Scientist: The target is the uncharacterized protein MJ0754 from Methanocaldococcus jannaschii: MLEYISSLPKQPISEEEKEGLIEMREEEKLARDVYLTLYNKWKLQIFKNIAESEQTHMDAVKYLLEKYNIPDPVKNDSIGVFSNPKFEELYKKLVEKGDKSEVDALKVGATIEDLDIADLEKWINKTDNEDIKFVYENLMKGSRNHMRAFVRMLNNYGSNYTPQYISKEEYEEIISSSTERGMNR

The starting nanobody, numbered sequentially along its chain, is: QLQLQESGPGLVKPSETLSLTCTVSGGFINGRIAIWGWIRQPPGKGLEWIGHIGFTEKTEYNPSLENRVTISVDTSKNQFSLKLSSVTAADTAVYYCARLGLFDGEIEHRGQGTLVTVSS

Computed backbone of the complex, before any changes:
């Protein structure tokens, strides 16, 4: 992934595009940190596996920050530490909810992927830069796969997930299709 | 100190459009992860979810109402609104605006409610 990203042109970048990269850097960390926290509590392998994927996503966004000379908002990589206080607040809220049961933990996972897809769709529509679009598209493909995994596990627990941020139509399209393969892993 | 205040006519004629506004103070309506919704309680019945709008301005509606419901946001006034078209006596209820929680069915904050009566 990083080798391919490095081959794409460095295009002019707007302040809005910089804002998107800064936000997505910490949003991917939010996902990783929540999943590691819930893994420590429940020991469900899904959380460990997806946290590793979120680290890869964090690294891809970090590469773009460096490429565009944007200061990395992640100054302390510790679990639950964020520069944007809204992500710190969200981390605390999500881990509190996921601490109640395995089903609630899996619903928190689906909620994070729901939010991530919605945010990535927003930022993709605000950039013409090929490298940024490529990274966001791959992160969104990864998040769709994570959503499928969480929903499948919820179904095995006799439960379900209702989308909160993406449309019902988009959600149903995601969960009715198979795992997407390629460079986004 | 988040506060939500419903406003709008308390009486609506059958076949007309019910229109309500929720004014949000002590917080920003376009705040990250915020989900804003309308719920109602018909006389002698439980709470019924009408629909909601998220920070991306995407809407979700109760399927039983979706052909008649519009929820919208005015970020410049820090308000969101409900329009329910073609009302009947069955739409008589106390209407609440709310900040919804992260999981389905959760309510974090609710207004005091406003009675809307549908009558000729």
């Amino acid at each position: 992934m990083l080798e391919y990203i490095s081959s794409l042109p460095k295009q002019p970048i707007s302040e809005e595009e910089k804002e998107g990269l800064i936000e997505m850097r910490e949003e991917e960390k939010l996902a990783r940190d929540v999943y590691l926290t819930l893994y420590n509590k429940w020991k469900l392998q899904i959380f460990k596996n997806i946290a590793e994927s979120e680290q890869t996503h964090m690294d891809a966004v970090k590469y773009l920050l460096e490429k565009y000379n944007i200061p990395d908002p992640v100054k302390n990589d510790s679990i639950g530490v964020f520069s944007n206080p809204k992500f710190e607040e969200l981390y605390k809220k999500l881990v509190e909810k996921g601490d109640k049961s395995e089903v609630d933990a899996l619903k928190v996972g689906a909620t994070i992927e729901d939010l991530d897809i919605a945010d990535l769709e927003k930022w993709i529509n605000k950039t013409d830069n090929e490298d940024i679009k490529f990274v966001y598209e791959n992160l969104m493909k990864g998040s769709r796969n994570h959503m499928r995994a969480f929903v499948r596990m919820l179904n095995n627990y006799g439960s379900n997930y209702t989308p909160q941020y993406i449309s019902k139509e988009e959600y149903e399209e995601i969960i009715s299709s198979s795992t997407e393969r390629g460079m986004n892993r | 100190q988040l506060q939500l205040q419903e406003s709008g006519p308390g009486l609506v004629k059958p076949s007309e459009t019910l229109s309500l506004t929720c004014t949000v103070s002590g917080g920003f309506i376009n705040g990250r992860i915020a989900i804003w919704g309308w719920i109602r309680q018909p006389p002698g019945k439980g709470l019924e979810w009408i629909g909601h709008i998220g920070f991306t301005e995407k809407t979700e509606y109760n399927p039983s109402l979706e052909n008649r419901v519009t929820i919208s946001v005015d970020t410049s006034k820090n308000q969101f609104s409900l329009k329910l078209s073609s009302v009947t006596a069955a739409d008589t209820a106390v209407y609440y605006c709310a900040r919804l929680g992260l999981f389905d069915g959760e309510i974090e904050h609710r207004g005091q409610g406003t009675l809307v009566t549908v009558s000729s």

Colleague: Every structure and outcome here is computed, not measured.

Scientist: Does swapping the binder's arginine 32 to glutamate and aspartate 104 to histidine reduce its affinity?

Colleague: Yes, predicted affinity decreases. The swaps reverse a charge in CDR1 and remove a negative charge from CDR3. Neither this candidate nor the start has a reliable position on the target, so contacts cannot explain the difference. The start remains the current lead.

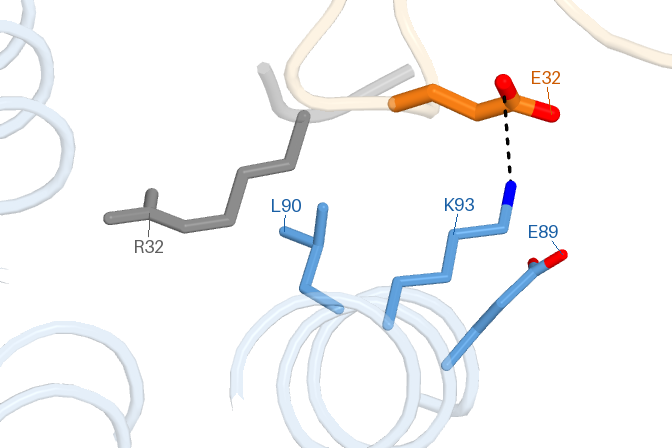
Arginine 32 to glutamate is shown with the old binder laid onto the new pose, the old side chain in gray, the new in orange, and target Glu89, Leu90 and Lys93 in blue. Here and below, any dashes link polar atoms that lie close in one sampled model; the text counts only contacts that most of the models share.

Scientist: Could glutamate 57 to glycine, with aspartate 104 to threonine, weaken the interaction?

Colleague: Yes, it is predicted to weaken it. CDR2 and CDR3 each lose an acidic side chain, and glycine allows more backbone motion. The binder's placement is still uncertain, which leaves the cause open.

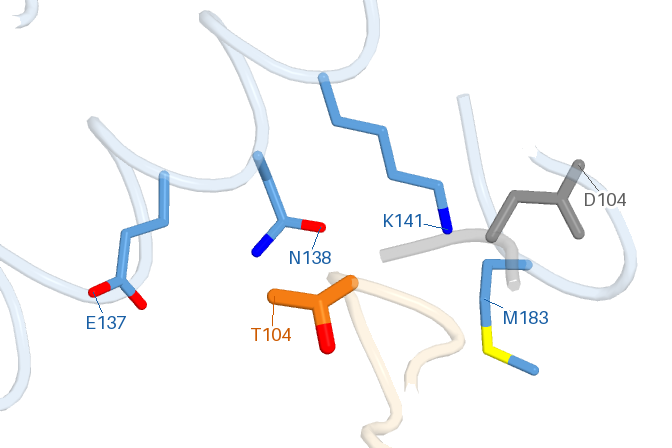
Aspartate 104 to threonine is shown near target Glu137, Asn138, Lys141 and Met183, with the old binder laid onto the new pose.

Scientist: Is it a gain or a loss to combine arginine 32 to aspartate, aspartate 104 to serine and glutamate 108 to aspartate?

Colleague: Seemingly neither; the prediction is about level, and the start stays. A CDR1 charge is reversed, while one CDR3 acid is removed and another shortened. Without a dependable structure, I cannot tell whether the effects are small or cancel out.

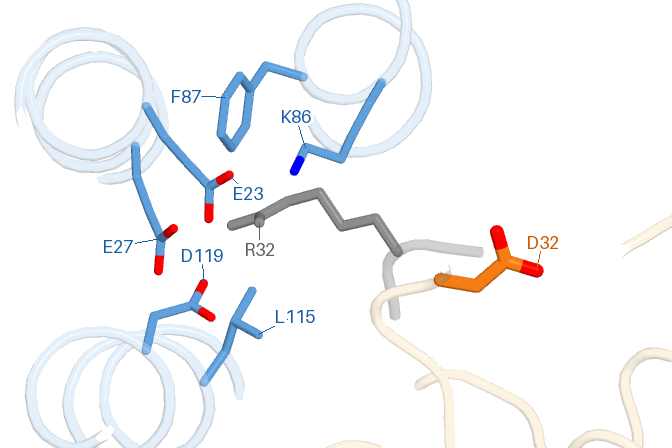
Arginine 32 to aspartate is shown with target Glu23, Glu27, Phe87 and Asp119.

Scientist: Does glycine 105 to lysine reduce affinity?

Colleague: Yes, computed affinity falls, so the swap is set aside. It puts a long, positive side chain where CDR3 had none, but there are no trustworthy contacts to account for the loss.

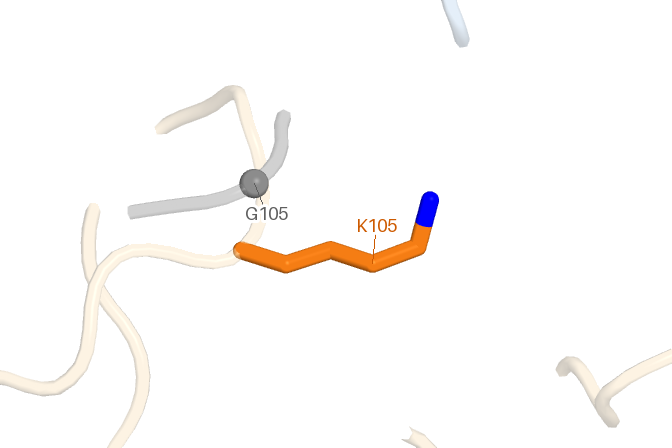
Glycine 105 to lysine is shown, with no target residue near enough to draw.

Scientist: Could glycine 105 to lysine weaken the interaction when joined by phenylalanine 28 to serine and phenylalanine 55 to tyrosine?

Colleague: Unlikely; the prediction is far stronger binding, and all three swaps enter the current lead. The binder now has a well-defined position. Its Tyr55, in CDR2, rests against target Leu115, Asp119 and Tyr165 and hydrogen bonds to Asp119 and Lys122, which a phenylalanine side chain cannot do. Binder Lys105 hydrogen bonds to target Gln164, while Ser28 in CDR1 makes no lasting contact. The tyrosine is a plausible contributor, but this candidate cannot separate the three.

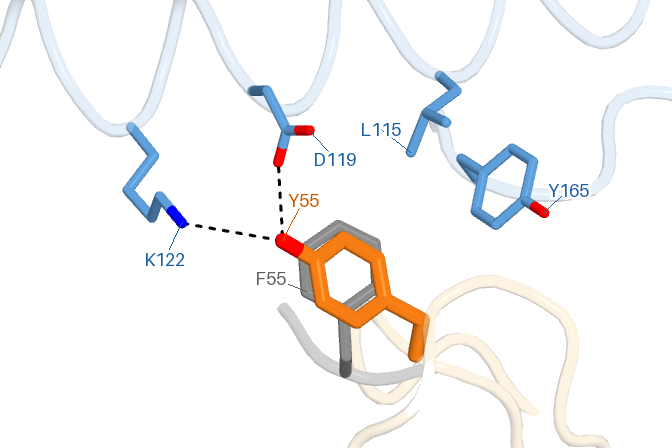
Phenylalanine 55 to tyrosine is shown with target Leu115, Asp119, Lys122 and Tyr165.

Scientist: On that background, is arginine 32 to alanine with phenylalanine 103 to leucine a gain or a loss?

Colleague: A large predicted loss. Binder Arg32 forms salt bridges with target Glu23, Glu27 and Asp119, lies against Phe87, Leu90 and Leu115, and makes a backbone hydrogen bond to Tyr165. Alanine only grazes target Glu89. In CDR3, Phe103 sits against target Leu94, Lys97, Val108 and Thr111, whereas leucine gives up Leu94 and Thr111 and picks up Lys107. Among other shifts, binder Tyr55 trades its hydrogen bond to target Asp119 for one to Lys86. Losing the salt bridges looks costly, though either swap may contribute.

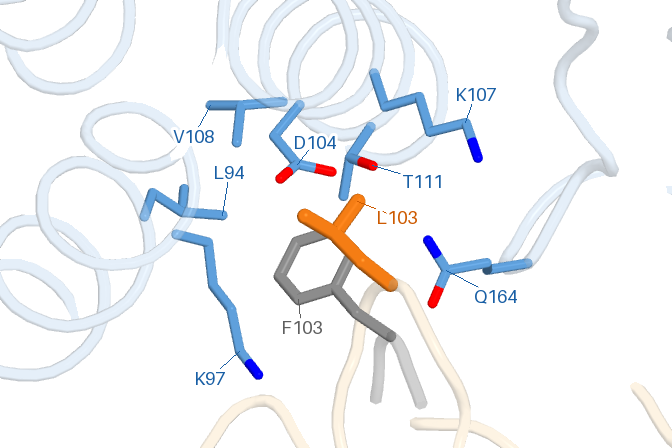
Phenylalanine 103 to leucine is shown with target Leu94, Lys97, Lys107, Val108 and Thr111.

Scientist: Does combining arginine 32 to tryptophan, arginine 99 to tyrosine and phenylalanine 103 to threonine reduce affinity?

Colleague: Yes, modelled affinity drops sharply, and the binder can no longer be placed reliably. Replacing Arg99 in CDR3 removes a positive charge near target Lys93, which might ease repulsion. But tryptophan cannot form the salt bridges of binder Arg32, and threonine offers much less nonpolar surface than Phe103. Those costs may outweigh any relief.

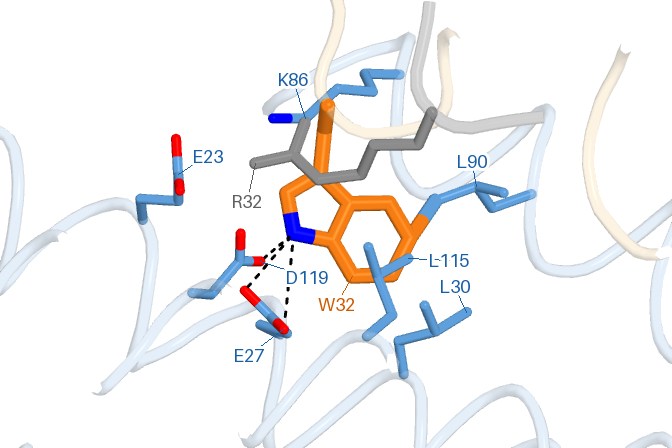
Arginine 32 to tryptophan is shown with target Glu23, Glu27, Leu90, Leu115 and Asp119.

Scientist: Could tyrosine 55 to phenylalanine, on its own, weaken the interaction?

Colleague: Yes, it is expected to weaken it greatly, and the binding position becomes uncertain. This removes only the hydroxyl, with binder Ser28 and Lys105 still present. I infer that the hydrogen bonds to target Asp119 and Lys122 help anchor the current lead, and that a bare ring is a poor partner for those charged residues.

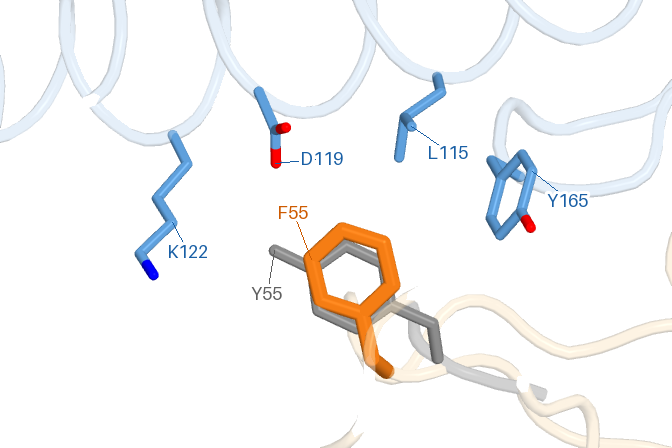
Tyrosine 55 to phenylalanine is shown with target Leu115, Asp119, Lys122 and Tyr165.

Scientist: Would you call isoleucine 33 to phenylalanine a gain or a loss?

Colleague: A large loss, by the prediction. Ile33 in CDR1 nestles against target Leu90 and Lys93, and with phenylalanine no convincing complex emerges. Both side chains are hydrophobic, so size or shape is the likelier problem: a rigid ring may not fit there.

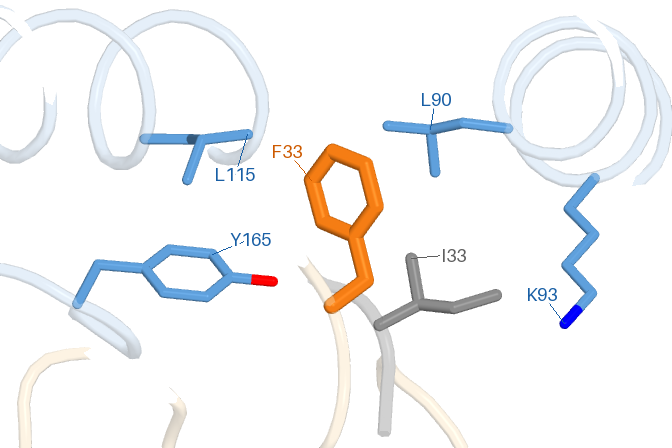
Isoleucine 33 to phenylalanine is shown with target Leu90, Lys93, Leu115 and Tyr165.

Scientist: Does arginine 32 to isoleucine, with lysine 58 to serine, reduce affinity?

Colleague: Yes, predicted affinity decreases greatly, with no dependable placement. Isoleucine is nonpolar and cannot pair with the target's three acids. Lys58 in CDR2 hydrogen bonds to the backbone of target Pro163 and lies along Tyr165 and Ile166, a reach that serine lacks. Either change could be responsible.

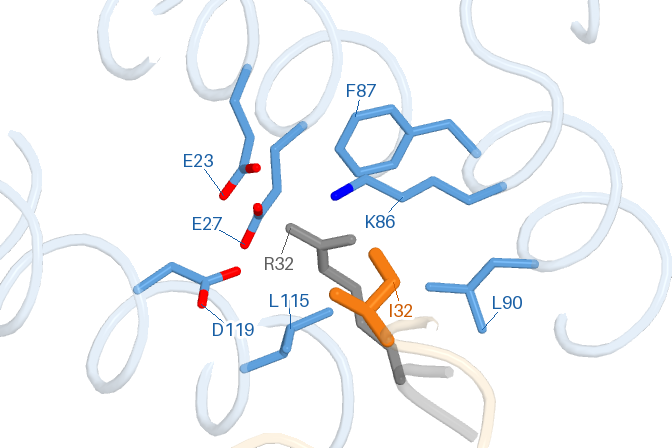
Arginine 32 to isoleucine is shown with target Glu23, Glu27, Phe87, Leu90 and Asp119.

Scientist: Could lysine 58 to serine weaken the interaction by itself?

Colleague: Yes, the computed interaction is far weaker. Serine hydrogen bonds to the backbone of target Gln164, but the lysine's contacts with Pro163, Tyr165 and Ile166 disappear. Binder Leu102 and Lys105 also lose hold of target Gln164. A new salt bridge from binder Arg99 to target Glu89 apparently does not compensate. The long lysine seems to help secure this target loop.

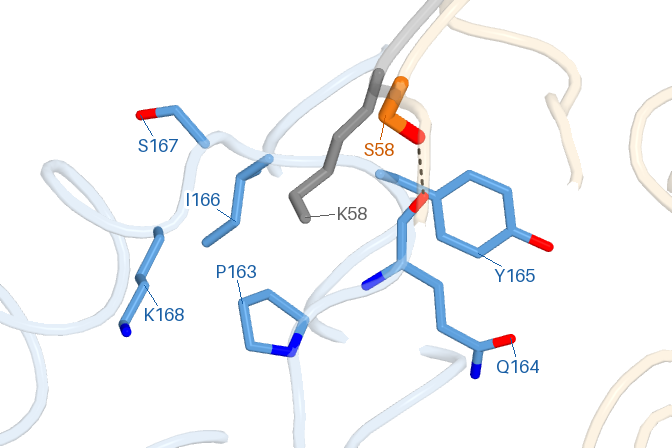
Lysine 58 to serine is shown with target Pro163, Gln164, Tyr165 and Ile166.

Scientist: Is tyrosine 55 to arginine with threonine 56 to tyrosine a gain or a loss, in your view?

Colleague: A predicted loss. Binder Arg55 forms a salt bridge with target Asp119 and still touches Tyr165, but it loses Leu115 and brings a positive charge close to Lys122. Next door in CDR2, Thr56 touches target Tyr165 and hydrogen bonds to its backbone. Its replacement instead meets target Ala118, Asp119 and Lys122, with a hydrogen bond to Asp119. Binder Arg32 also loses its backbone bond to target Tyr165. A neutral hydroxyl at 55 may suit the neighbouring opposite charges better, though the looser hold on the loop could matter too.

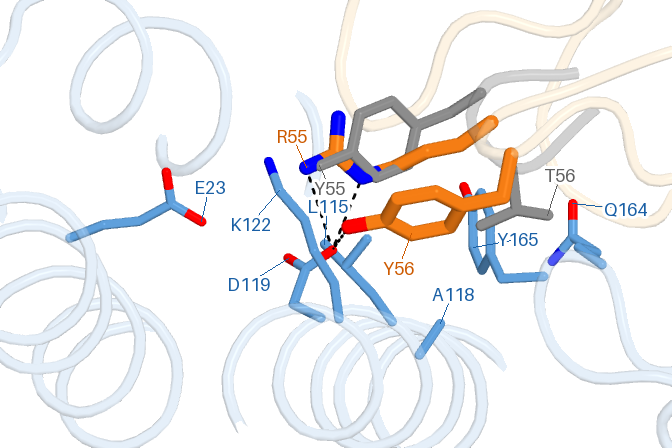
Tyrosine 55 to arginine and threonine 56 to tyrosine are shown with target Leu115, Ala118, Asp119, Lys122 and Tyr165.

Scientist: Does combining arginine 32 to valine, tyrosine 55 to asparagine and lysine 58 to tyrosine reduce affinity?

Colleague: Yes, expected affinity falls steeply, and the new contacts are too uncertain to read. Valine has no charge for the target's acids, asparagine has no ring to lay against target Leu115, and tyrosine lacks lysine's flexible, charged arm. Their separate costs are unknown.

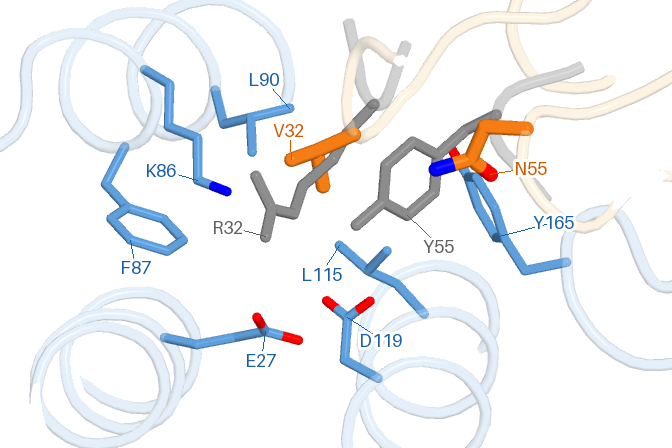
Arginine 32 to valine and tyrosine 55 to asparagine are shown with target Glu27, Phe87, Leu115, Asp119 and Tyr165.

Scientist: Could arginine 32 to histidine, with threonine 56 to methionine, weaken the interaction?

Colleague: Yes, the modelled interaction weakens. Histidine keeps the contacts with target Phe87, Leu90 and Leu115 and the backbone bond to Tyr165, but none of the three salt bridges. Methionine leaves target Tyr165 for Ala118 and Lys122. Elsewhere, binder Arg99 and Asp104 gain salt bridges to target Glu89 and Lys97, respectively. Those and the retained packing may explain why this loses less than the other candidates that replace Arg32 in the current lead.

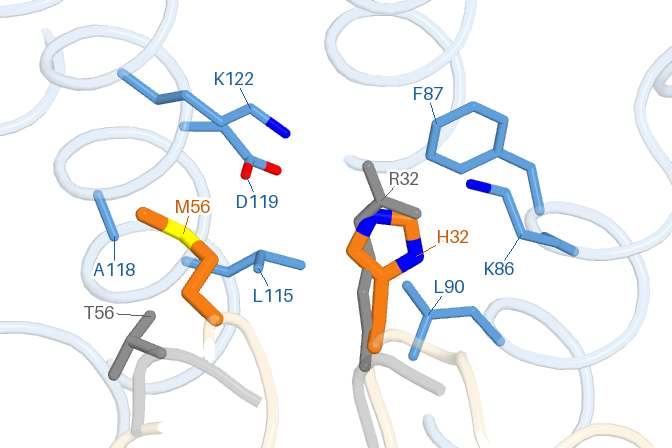
Arginine 32 to histidine and threonine 56 to methionine are shown with target Phe87, Leu90, Leu115, Ala118 and Lys122.

Scientist: Is threonine 56 to isoleucine with phenylalanine 103 to glutamine a gain or a loss?

Colleague: A large computed loss, with no clear binding position. Isoleucine lacks threonine's hydroxyl for bonding to the backbone of target Tyr165. Glutamine offers a polar amide to the largely nonpolar patch around target Leu94 and Val108. Both are plausible mismatches, and neither is isolated.

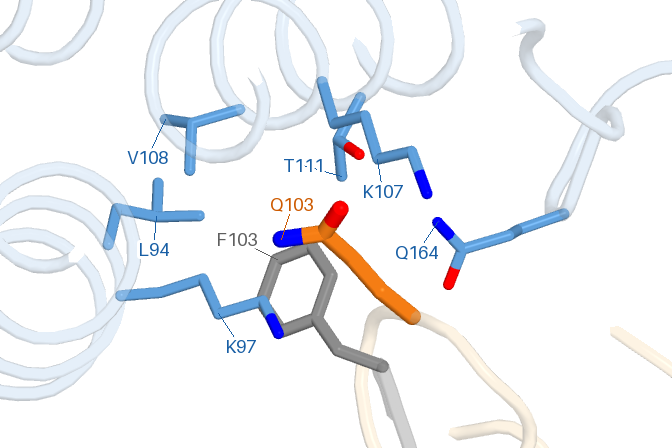
Phenylalanine 103 to glutamine is shown with target Leu94, Lys97, Val108 and Thr111.

Scientist: Does isoleucine 33 to alanine, with isoleucine 35 to tyrosine, reduce affinity?

Colleague: No, predicted affinity increases, and both CDR1 swaps join the current lead. Alanine gives up target Leu90 but stays against Lys93 and adds a backbone hydrogen bond to it. Binder Ile35 has no consistent partner, whereas Tyr35 hydrogen bonds to both the backbone and side chain of target Gln164.

The surroundings adjust too. Binder Asn30 gains a backbone bond to target Lys86, and binder Arg99 pairs with target Glu89. Binder Lys58 exchanges its packing for a hydrogen bond to the backbone of target Ile166, and binder Lys105 releases target Gln164. The pair may allow a better hydrogen bond network, but neither swap can take sole credit.

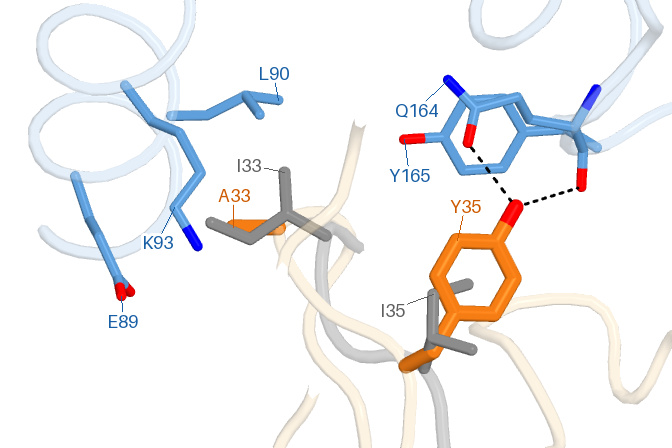
Isoleucine 33 to alanine and isoleucine 35 to tyrosine are shown with target Glu89, Leu90, Lys93, Gln164 and Tyr165.

Scientist: Could glycine 31 to serine weaken the interaction?

Colleague: Unlikely; it is predicted to strengthen it, and the swap is kept. Gly31 in CDR1 has no regular contact, and serine merely brushes target Glu89, so contacts do not explain the gain. Serine might restrict the loop's flexibility, but that is conjecture.

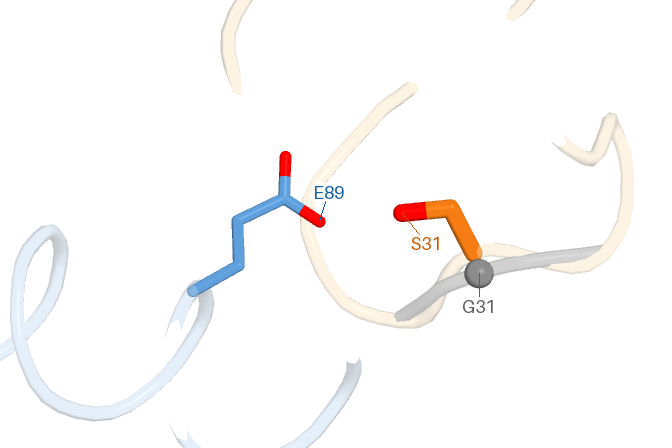
Glycine 31 to serine is shown with target Glu89.

Scientist: Which candidate ranks best overall?

Colleague: That last one, with a confidently modelled interface and far better predicted binding than the start. It differs from the start by Ser28, Ser31, Ala33, Tyr35, Tyr55 and Lys105: QLQLQESGPGLVKPSETLSLTCTVSGGSINSRAAYWGWIRQPPGKGLEWIGHIGYTEKTEYNPSLENRVTISVDTSKNQFSLKLSSVTAADTAVYYCARLGLFDKEIEHRGQGTLVTVSS

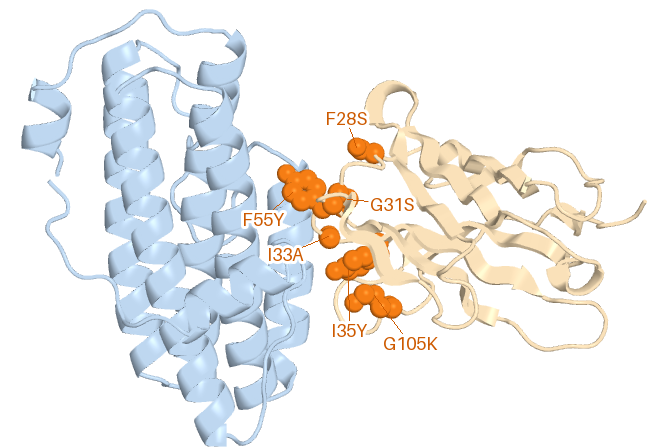
The whole final complex is shown with the target in pale blue, the binder in pale orange and the side chains that differ from the start as orange spheres.

Scientist: What does this target want from a binder?

Colleague: The predictions favor tyrosine at binder position 55, with its ring against target Leu115 and Tyr165 and its hydroxyl bonding to Asp119 and Lys122. They also favor a long lysine at binder 58 to reach the backbone of the target loop from Pro163 to Ile166. Single swaps support both, as well as serine over glycine at 31.

Combined swaps point to arginine at binder 32 for target Glu23, Glu27 and Asp119, phenylalanine at binder 103 for the patch around target Leu94 and Val108, and threonine at binder 56 for the backbone of target Tyr165. A small alanine at binder 33 is favored together with a tyrosine at 35 that reaches target Gln164.

The predictions argue against a bulky ring at binder 33, removing the hydroxyl at 55 or shortening 58 to serine. Less directly, they also argue against giving up the charge at 32 or the aromatic ring at 103.